Fitting a Helical Minibinder to a Bacterial Transcription Regulator

The target is a LysR family transcriptional regulator from Gammaproteobacteria, a member of a well-known family of bacterial DNA-binding proteins. The site considered here poses a mixed chemical problem. Leucines, phenylalanine, isoleucine and tryptophan offer a greasy surface, but a lysine, an aspartate, threonines and an asparagine sit among them. A binder must cover the nonpolar area without burying a charge badly or leaving a polar group unsatisfied.

The binder is an 89-residue helical minibinder. Each trial below makes one or more substitutions in the parent, meaning the best design so far. Structures and outcomes alike are computed, not measured, so the binding effects, however plausible, are only predictions.

Target sequence: MENQNSPLVNNDPFLRDLLLFSVIAKRGSFSAAGTELGISPAHVSKRVLALEETLSCKLFNRTTRRVSITKDGETMLVWAQTIMDNVNGYAGDITG

Starting binder sequence: SDEIEEIIRFLRLLVVVVKSILKGNNEYLYEILIDFLREQVKETKNEIVKKFLKDIIKILEENPGSEDFFEDLDEALEEFEEELEKEQQ

Computed backbone of the complex, before any changes:
Amino acid sequence: MENQNSPLVNNDPFLRDLLLFSVIAKRGSFSAAGTELGISPAHVSKRVLALEETLSCKLFNRTTRRVSITKDGETMLVWAQTIMDNVNGYAGDITG
Amino acid sequence: SDEIEEIIRFLRLLVVVVKSILKGNNEYLYEILIDFLREQVKETKNEIVKKFLKDIIKILEENPGSEDFFEDLDEALEEFEEELEKEQQ
């Protein structure tokens, strides 16, 4: 398979921020997600806030010391996984 | 009910995702979104949800990127939410 899906994610800030969001949810840690993606912790937080502003919703609870996903975050994670699956490689499957 | 509230939340976020994709002018992601919506229409049993999904697909297939397009998305969502609330009696 050639690089049919990489330019879309790299060139689209919304997709980049969705990827970041999904990694945070998967890792359970802003710091761990930043390390995986090569992004400083300050920039991770800034991108999440920008994504939340774009979506007009909170994706993570701010009142906990641990990463805690909101109900809107759970819904958005379904969208993020669906989009990433189709962009990074065709699976032909629509799963939540 | 909780099921209806979850559907409304899911579809409200869908409209925001669609708007974000169109602002980025990403035609590949746009086509992926339409294909996804067509699959959801085939699998959805709720006629109000099905109508909403078809309305979104129609809006996406017409002239995307105009100011009318974003208003049409917002109106479709508002009508959908009103219709579901009426079923609550």

Trial 1. The substitutions are E6K + R9I + L13I + S20A, all in the binder's first helix. The starting design has no reliably modelled placement on the target, so the old contacts are unknown. With these four changes, predicted binding to the target drops, and the starting design remains the parent. The variant has no dependable placement either, so contacts cannot explain the result. In chemical terms, E6K reverses a charge and R9I removes one, but the four effects cannot be separated.

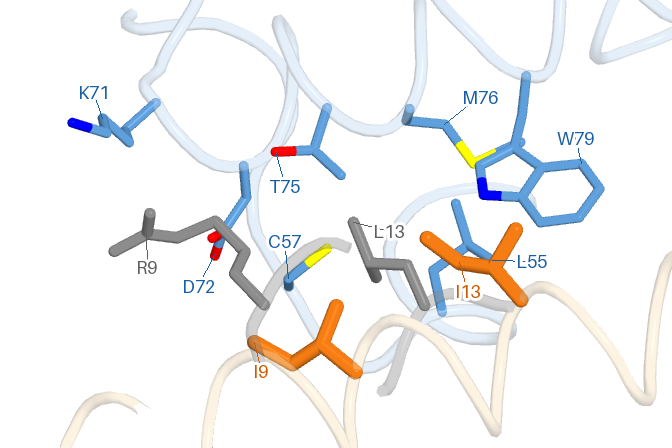
Close-up of R9I and L13I, with old side chains in gray, new ones in orange and target residues, including K71, D72 and W79, in blue. In every panel, a dashed line is a polar contact in that particular model; only those that persist from model to model count as bonds in the text.

Trial 2. The substitutions are V16Y in helix 1 and L33S in helix 2. The first puts a large aromatic ring in place of a small nonpolar side chain; the second replaces a nonpolar side chain with a small polar one. The parent's contacts at both positions are still unknown. Regarding the target, the V16Y + L33S variant is predicted to be a worse binder than the parent, which stays in place. Again no trustworthy placement emerges, and the contacts leave the cause open.

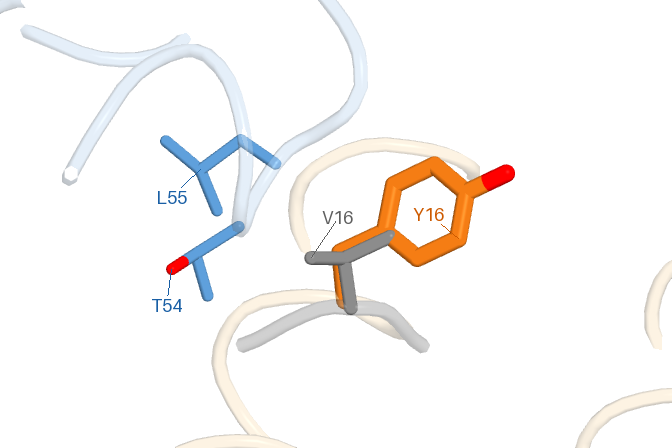
Close-up of V16Y with target residues T54 and L55.

Trial 3. The single substitution is F36V, in helix 2, exchanging a bulky aromatic side chain for a compact branched one. What F36 touched is not known. The binding call for F36V is improved relative to the parent, as a prediction, and this variant becomes the new parent. V36 now has a modelled position against target residues W79, T82 and N86. A likely reading is that the smaller side chain fits this surface more easily than phenylalanine.

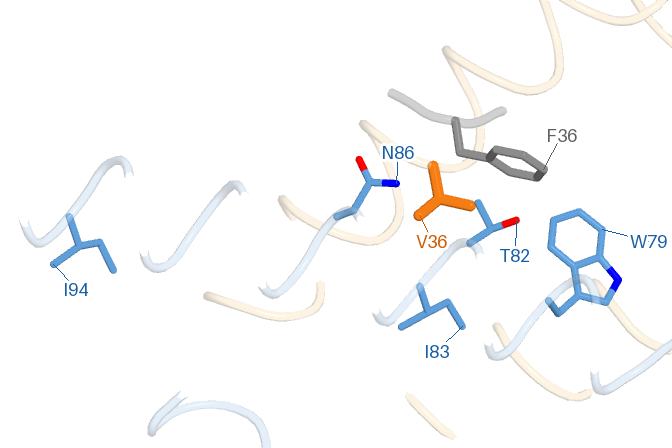
Close-up of F36V with target residues W79, T82, I83, N86 and I94.

Trial 4. The substitutions are L14M + S20E, both in helix 1. In the parent, L14 lies against target W79 and S20 against target F14. Scoring the pair suggests better predicted binding to the target, and both changes are carried forward. M14 keeps its contact with W79, while E20 touches T54 as well as F14. Elsewhere, binder L29 gains L8, while R9 loses K71 and L13 loses D72. The longer, polar-ended side chain at 20 may suit this spot better than serine, though the pair does not show which change matters.

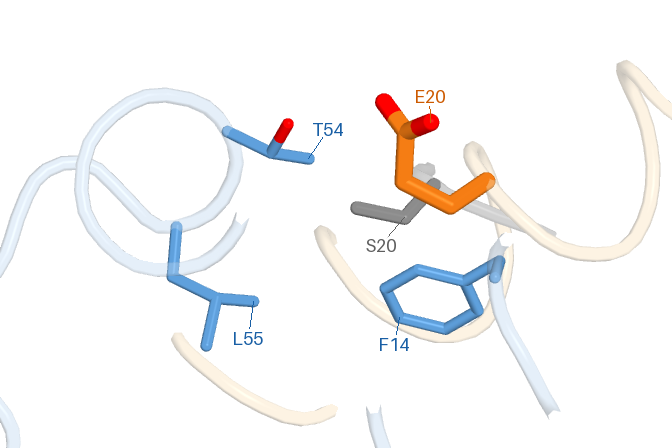
Close-up of S20E with target residues F14, T54 and L55.

Trial 5. The substitution is L13M, in helix 1, where L13 rests on target T75. Predicted binding to the target holds steady, and the parent keeps its leucine. M13 touches D72 and M76 in addition to T75, yet the wider contact brings no clear predicted gain. Both side chains are nonpolar and similar in size, which may be why the exchange is nearly neutral.

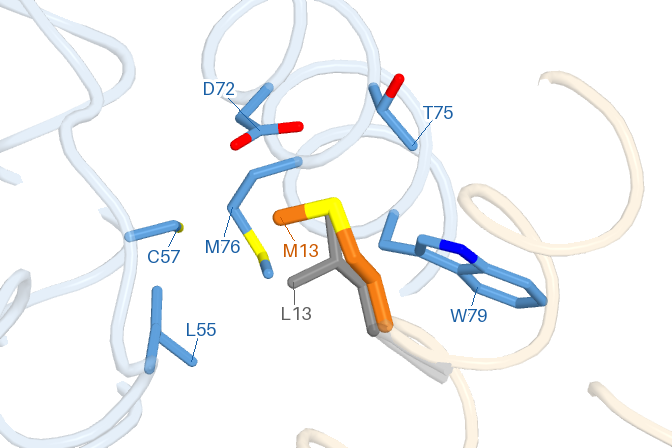
Close-up of L13M with target residues L55, C57, D72, T75, M76 and W79.

Trial 6. The substitution is I21V, also in helix 1. I21 packs against target F14, and valine is one carbon shorter. Regarding the target, the I21V variant is predicted to be a worse binder than the parent, which is retained. V21 makes no lasting contact with the target, and binder L29 loses L8. Since this is the only change, the shortened side chain is the probable cause: it no longer reaches F14.

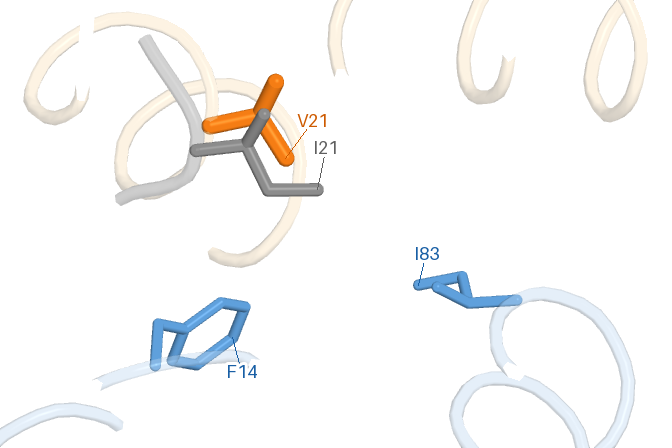
Close-up of I21V with target residues F14 and I83.

Trial 7. The substitutions are L13M + I21L in helix 1, D35K in helix 2 and F80Y in helix 4. In the parent, L13 touches target T75, I21 touches F14, D35 only grazes N86, and F80 has no steady contact. The binding call is improved relative to the parent, as a prediction, and all four changes are kept. M13 now meets D72 and M76, L21 meets F14 and L15, and K35 packs on N86; Y80 still touches nothing. V16 gains T54, L37 gains W79, and the Y28 side chain hydrogen-bonds to the backbone of L8. In exchange, the F10 backbone loses a hydrogen bond to W79, and L29 loses L8 and D12. L13M alone was about neutral, so the gain probably needs one or more of its companions.

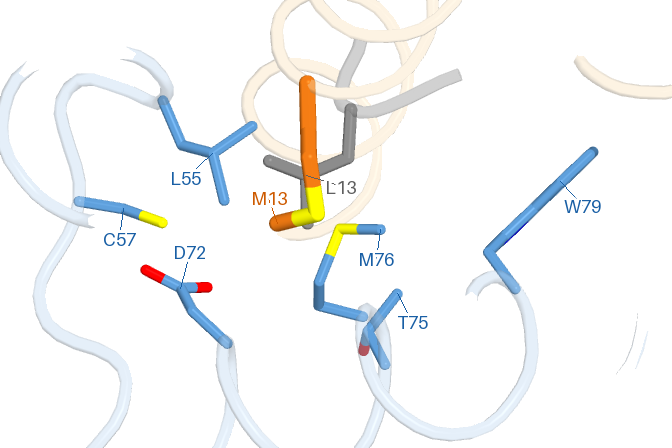
Close-up of L13M with target residues L55, C57, D72, T75, M76 and W79, in the parent of this trial.

Trial 8. The substitution is Y28F, in helix 2, which removes one hydroxyl group. Y28 packs on target L8 and Y90, and its side chain hydrogen-bonds to the backbone of L8. Scoring Y28F suggests unchanged predicted binding to the target, and the parent keeps tyrosine. F28 has only a slight contact with L8, although binder L29 regains L8. The lost hydrogen bond appears to contribute little overall in this model.

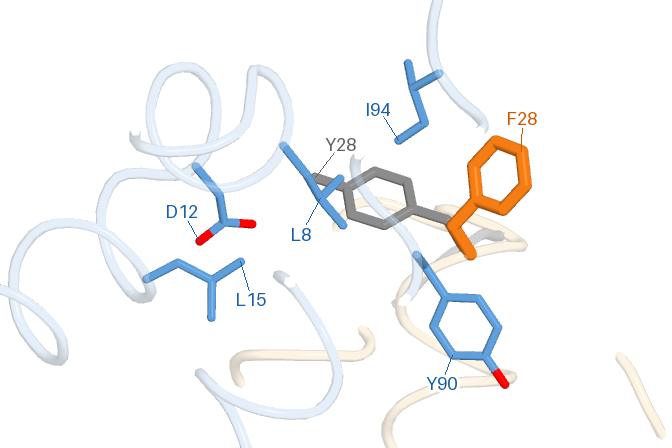
Close-up of Y28F with target residues L8, D12, L15, Y90 and I94.

Trial 9. The substitutions are M13E in helix 1 and K35D + V36H + Q40W in helix 2. In the parent, M13 touches target D72 and M76; K35 touches N86; V36 touches W79, T82, I83 and N86; and Q40 touches W79. With all four changes, predicted binding to the target drops sharply, and the parent stands. E13 gains hydrogen bonds to T75 and to the backbone of M76, but places a negative charge near the negative D72. D35 and W40 have no steady target contact, and H36 keeps only W79 and T82. The whole binder shifts: R9 gains K71, D72 and T75, while E6 loses its salt bridge with K71, V16 loses T54 and L21 loses L15. Repulsion at D72 may contribute, but the four changes cannot be ranked.

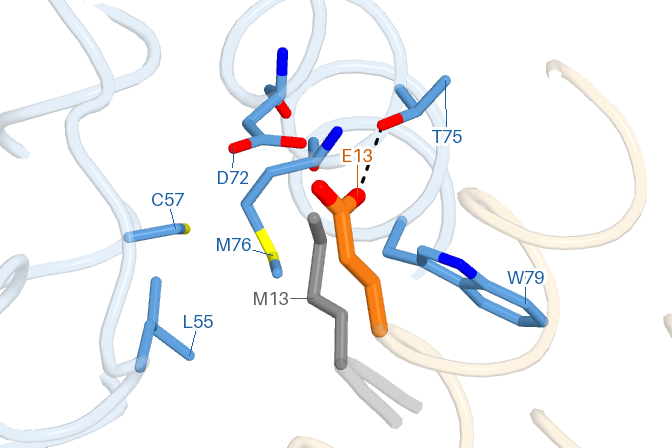
Close-up of M13E with target residues L55, C57, D72, T75, M76 and W79.

Trial 10. The substitutions are V18A + E20K in helix 1 and Q40E in helix 2. V18 has no steady target contact, E20 touches target F14 and T54, and Q40 packs on W79. Regarding the target, the triple variant is predicted to be a better binder than the parent, and it becomes the new parent. A18 still makes no steady contact, K20 keeps F14 but not T54, and E40 hydrogen-bonds to W79. M13 gains C57, T75 and W79; L21 loses F14 and L15; and Y28 loses its hydrogen bond to the L8 backbone. With contacts both won and lost, they do not identify the source of the improvement.

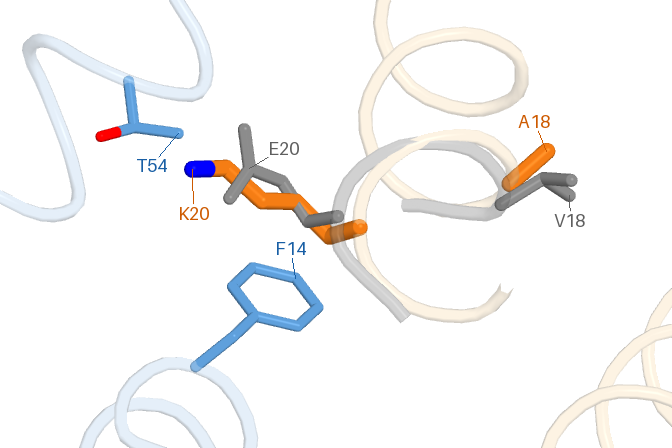
Close-up of V18A and E20K with target residues F14 and T54.

Trial 11. The substitutions are Y28F + E39G, both in helix 2. In this parent, Y28 packs on target L8, N86 and Y90 and its side chain hydrogen-bonds to the backbone of N86 and Y90, while E39 hydrogen-bonds to T82. The binding call is unchanged relative to the parent, again as a prediction, and neither change is adopted. F28 packs on L8, N86, V87 and Y90, while G39 touches nothing steadily. E40 now packs on W79, I32 loses V87 and V36 loses I83. The aromatic ring at 28 probably preserves much of the useful packing without the hydroxyl.

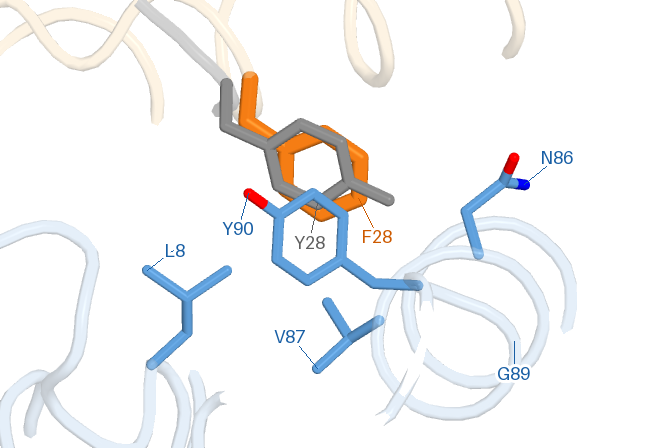
Close-up of Y28F with target residues L8, N86, V87, G89 and Y90, in the parent of this trial.

Trial 12. The substitutions are R9K in helix 1 and K35E in helix 2. R9 packs on target D72 and forms a salt bridge with it; K35 packs on N86 and hydrogen-bonds to it. Scoring the pair suggests much poorer predicted binding to the target, so the parent is unchanged. K9 retains the salt bridge but loses the packing, and E35 hardly meets N86. K20 gains T54 and L21 gains F14 and L15, while M13 and V17 lose W79 and I32 loses I83. The reversed charge at 35 may be harmful, but R9K could share the blame.

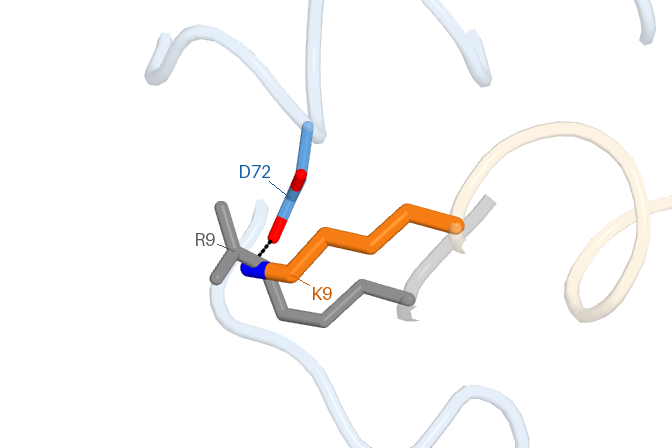
Close-up of R9K with target residue D72.

Trial 13. The substitutions are K20L in helix 1 and Y28F + K35F + E39R in helix 2. K20 touches target F14, Y28 and K35 make the contacts already described for this parent, and E39 hydrogen-bonds to T82. With the four changes, predicted binding to the target drops, and the parent is kept. L20 touches F14 and T54, F28 touches L8, V87 and Y90, F35 touches T82 and N86, and R39 keeps the hydrogen bond to T82. L21 gains F14 and L29 gains L8, but M13 loses C57 and D72, and V36 loses I83. Y28F was about neutral before, so suspicion falls more on the others, perhaps on replacing two charged lysines with nonpolar side chains.

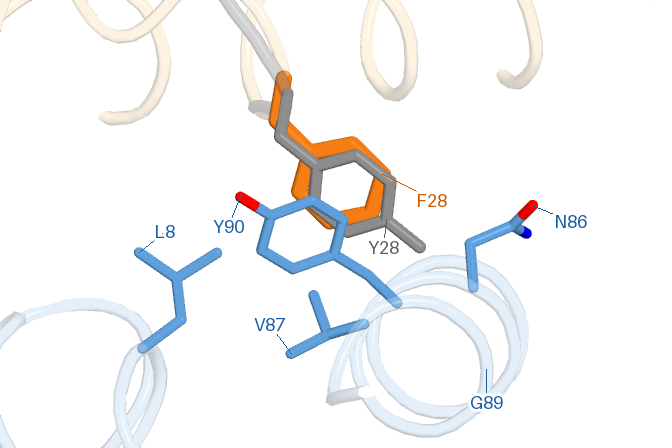
Close-up of Y28F with target residues L8, N86, V87, G89 and Y90, alongside K20L, K35F and E39R.

Trial 14. The substitutions are F10Y in helix 1, Y28V + E40Q in helix 2 and A76L in helix 4. F10 packs on target T75 and W79, Y28 is as before, E40 hydrogen-bonds to W79, and binder A76 has no steady contact. Regarding the target, this variant is predicted to be as good a binder as the parent, which is retained. Y10 keeps its packing and adds a hydrogen bond to W79; V28 holds L8 and Y90; Q40 packs on W79 and hydrogen-bonds to T82; L76 touches nothing steadily. I32 gains Y90 but loses I83, V36 gains N86, L37 gains W79, and M13 and V17 lose W79. These gains and losses may roughly cancel.

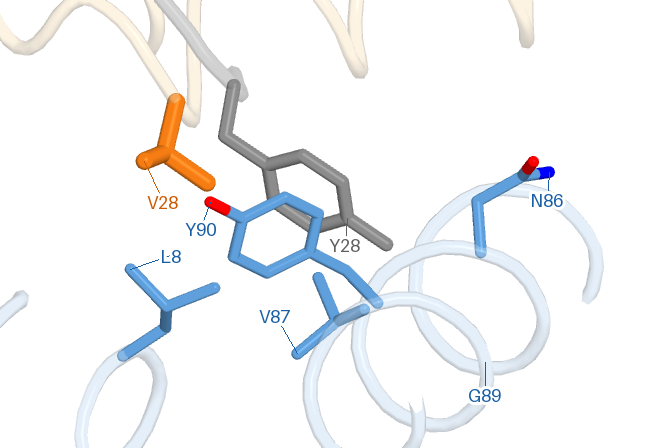
Close-up of Y28V with target residues L8, N86, V87, G89 and Y90.

Trial 15. The substitutions are V17L + K20F, both in helix 1. V17 packs on target M76 and W79, and K20 on F14. The binding call is much weakened relative to the parent, as a prediction, and the parent stays. L17 adds target L18 to its contacts, and F20 touches F14, L18, L51, T54 and L55. R9 gains K71 and T75, and the F10 backbone hydrogen-bonds to W79, but M13 loses W79, V16 loses T54 and I32 loses I83. The added bulk may disturb neighbouring contacts, so more contact at the changed positions does not mean better predicted binding.

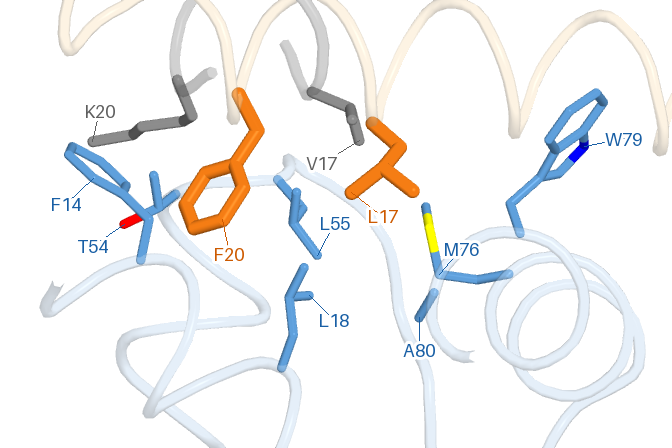
Close-up of V17L and K20F with target residues F14, L18, T54, L55, M76, W79 and A80.

Trial 16. The substitutions are F10Y + M13F in helix 1 and L29A + E39P in helix 2. F10 packs on target T75 and W79; M13 on C57, D72, T75, M76 and W79; L29 on L15; and E39 hydrogen-bonds to T82. Scoring the set suggests far poorer predicted binding to the target, and the parent is not replaced. Y10 keeps only W79, F13 loses M76 and W79, and A29 and P39 have no steady contact. K20 gains T54 and L21 gains F14 and L15, while V16 loses T54, V17 loses W79 and I32 loses I83. Proline generally fits poorly inside a helix, so E39P is a plausible contributor, but not an isolated one.

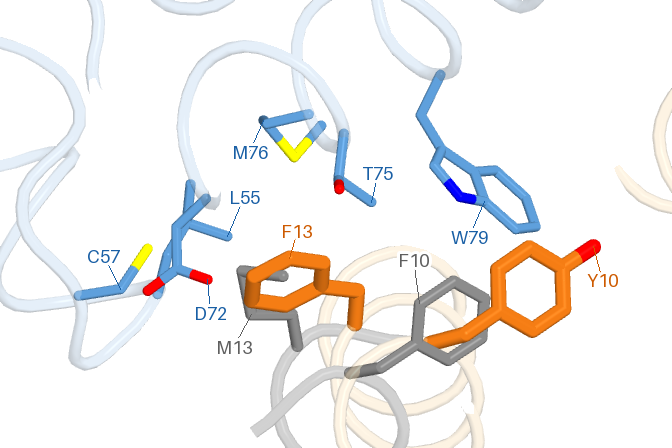
Close-up of F10Y and M13F with target residues L55, C57, D72, T75, M76 and W79.

The overall best is the variant from trial 10, predicted to bind far better than the starting design. It carries L13M, L14M, V18A, S20K, I21L, D35K, F36V, Q40E and F80Y.

Best binder sequence: SDEIEEIIRFLRMMVVVAKKLLKGNNEYLYEILIKVLREEVKETKNEIVKKFLKDIIKILEENPGSEDFFEDLDEALEEYEEELEKEQQ

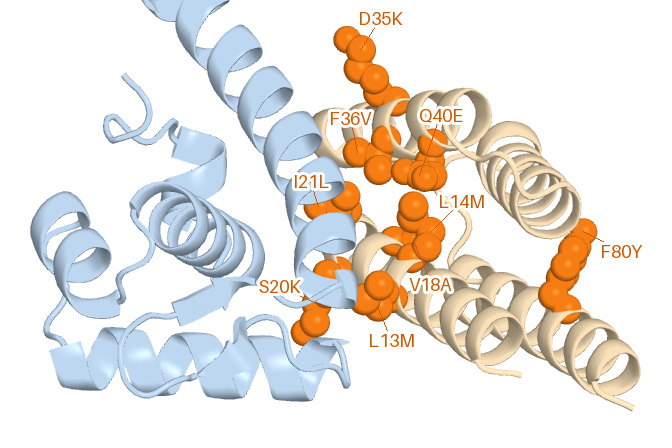
The whole complex, with the target in pale blue, the binder in pale orange and the side chains that differ from the start as orange spheres.

What this target wants, as far as the predictions go, is a two-helix surface that is nonpolar at its center and carries selected charges. In helix 1, F10, M13, M14 and V17 gather around W79, with V16 beside T54 and L55. The predictions favor a flexible, uncharged side chain at 13, where leucine and methionine score alike; glutamate and phenylalanine there appear only in much weaker combinations. Position 21 needs enough length: valine alone is unfavorable after isoleucine, while leucine belongs to the best design.

In helix 2, V36 packs on W79, T82 and I83, and compact valine is favored over phenylalanine. Y28 and I32 cover the neighbouring surface around N86. Phenylalanine is tolerated at 28, so tyrosine's hydroxyl seems dispensable; valine also appears there in a neutral combination.

Charge matters at the edges. E6 pairs with K71 and R9 with D72, and combinations that alter either charge or side chain score worse. Lysine at 35 meets N86, whereas aspartate, glutamate and phenylalanine replace it only in losing combinations. At 20, the long polar-ended side chains glutamate and lysine occur in improved designs, while alanine, leucine and phenylalanine occur in weaker ones. At 40, glutamate or glutamine seems workable beside W79.

The predictions therefore advise against negative charge near D72, extra bulk at 16, 17 or 20, and proline at 39, though each of these warnings comes from combined substitutions and remains tentative.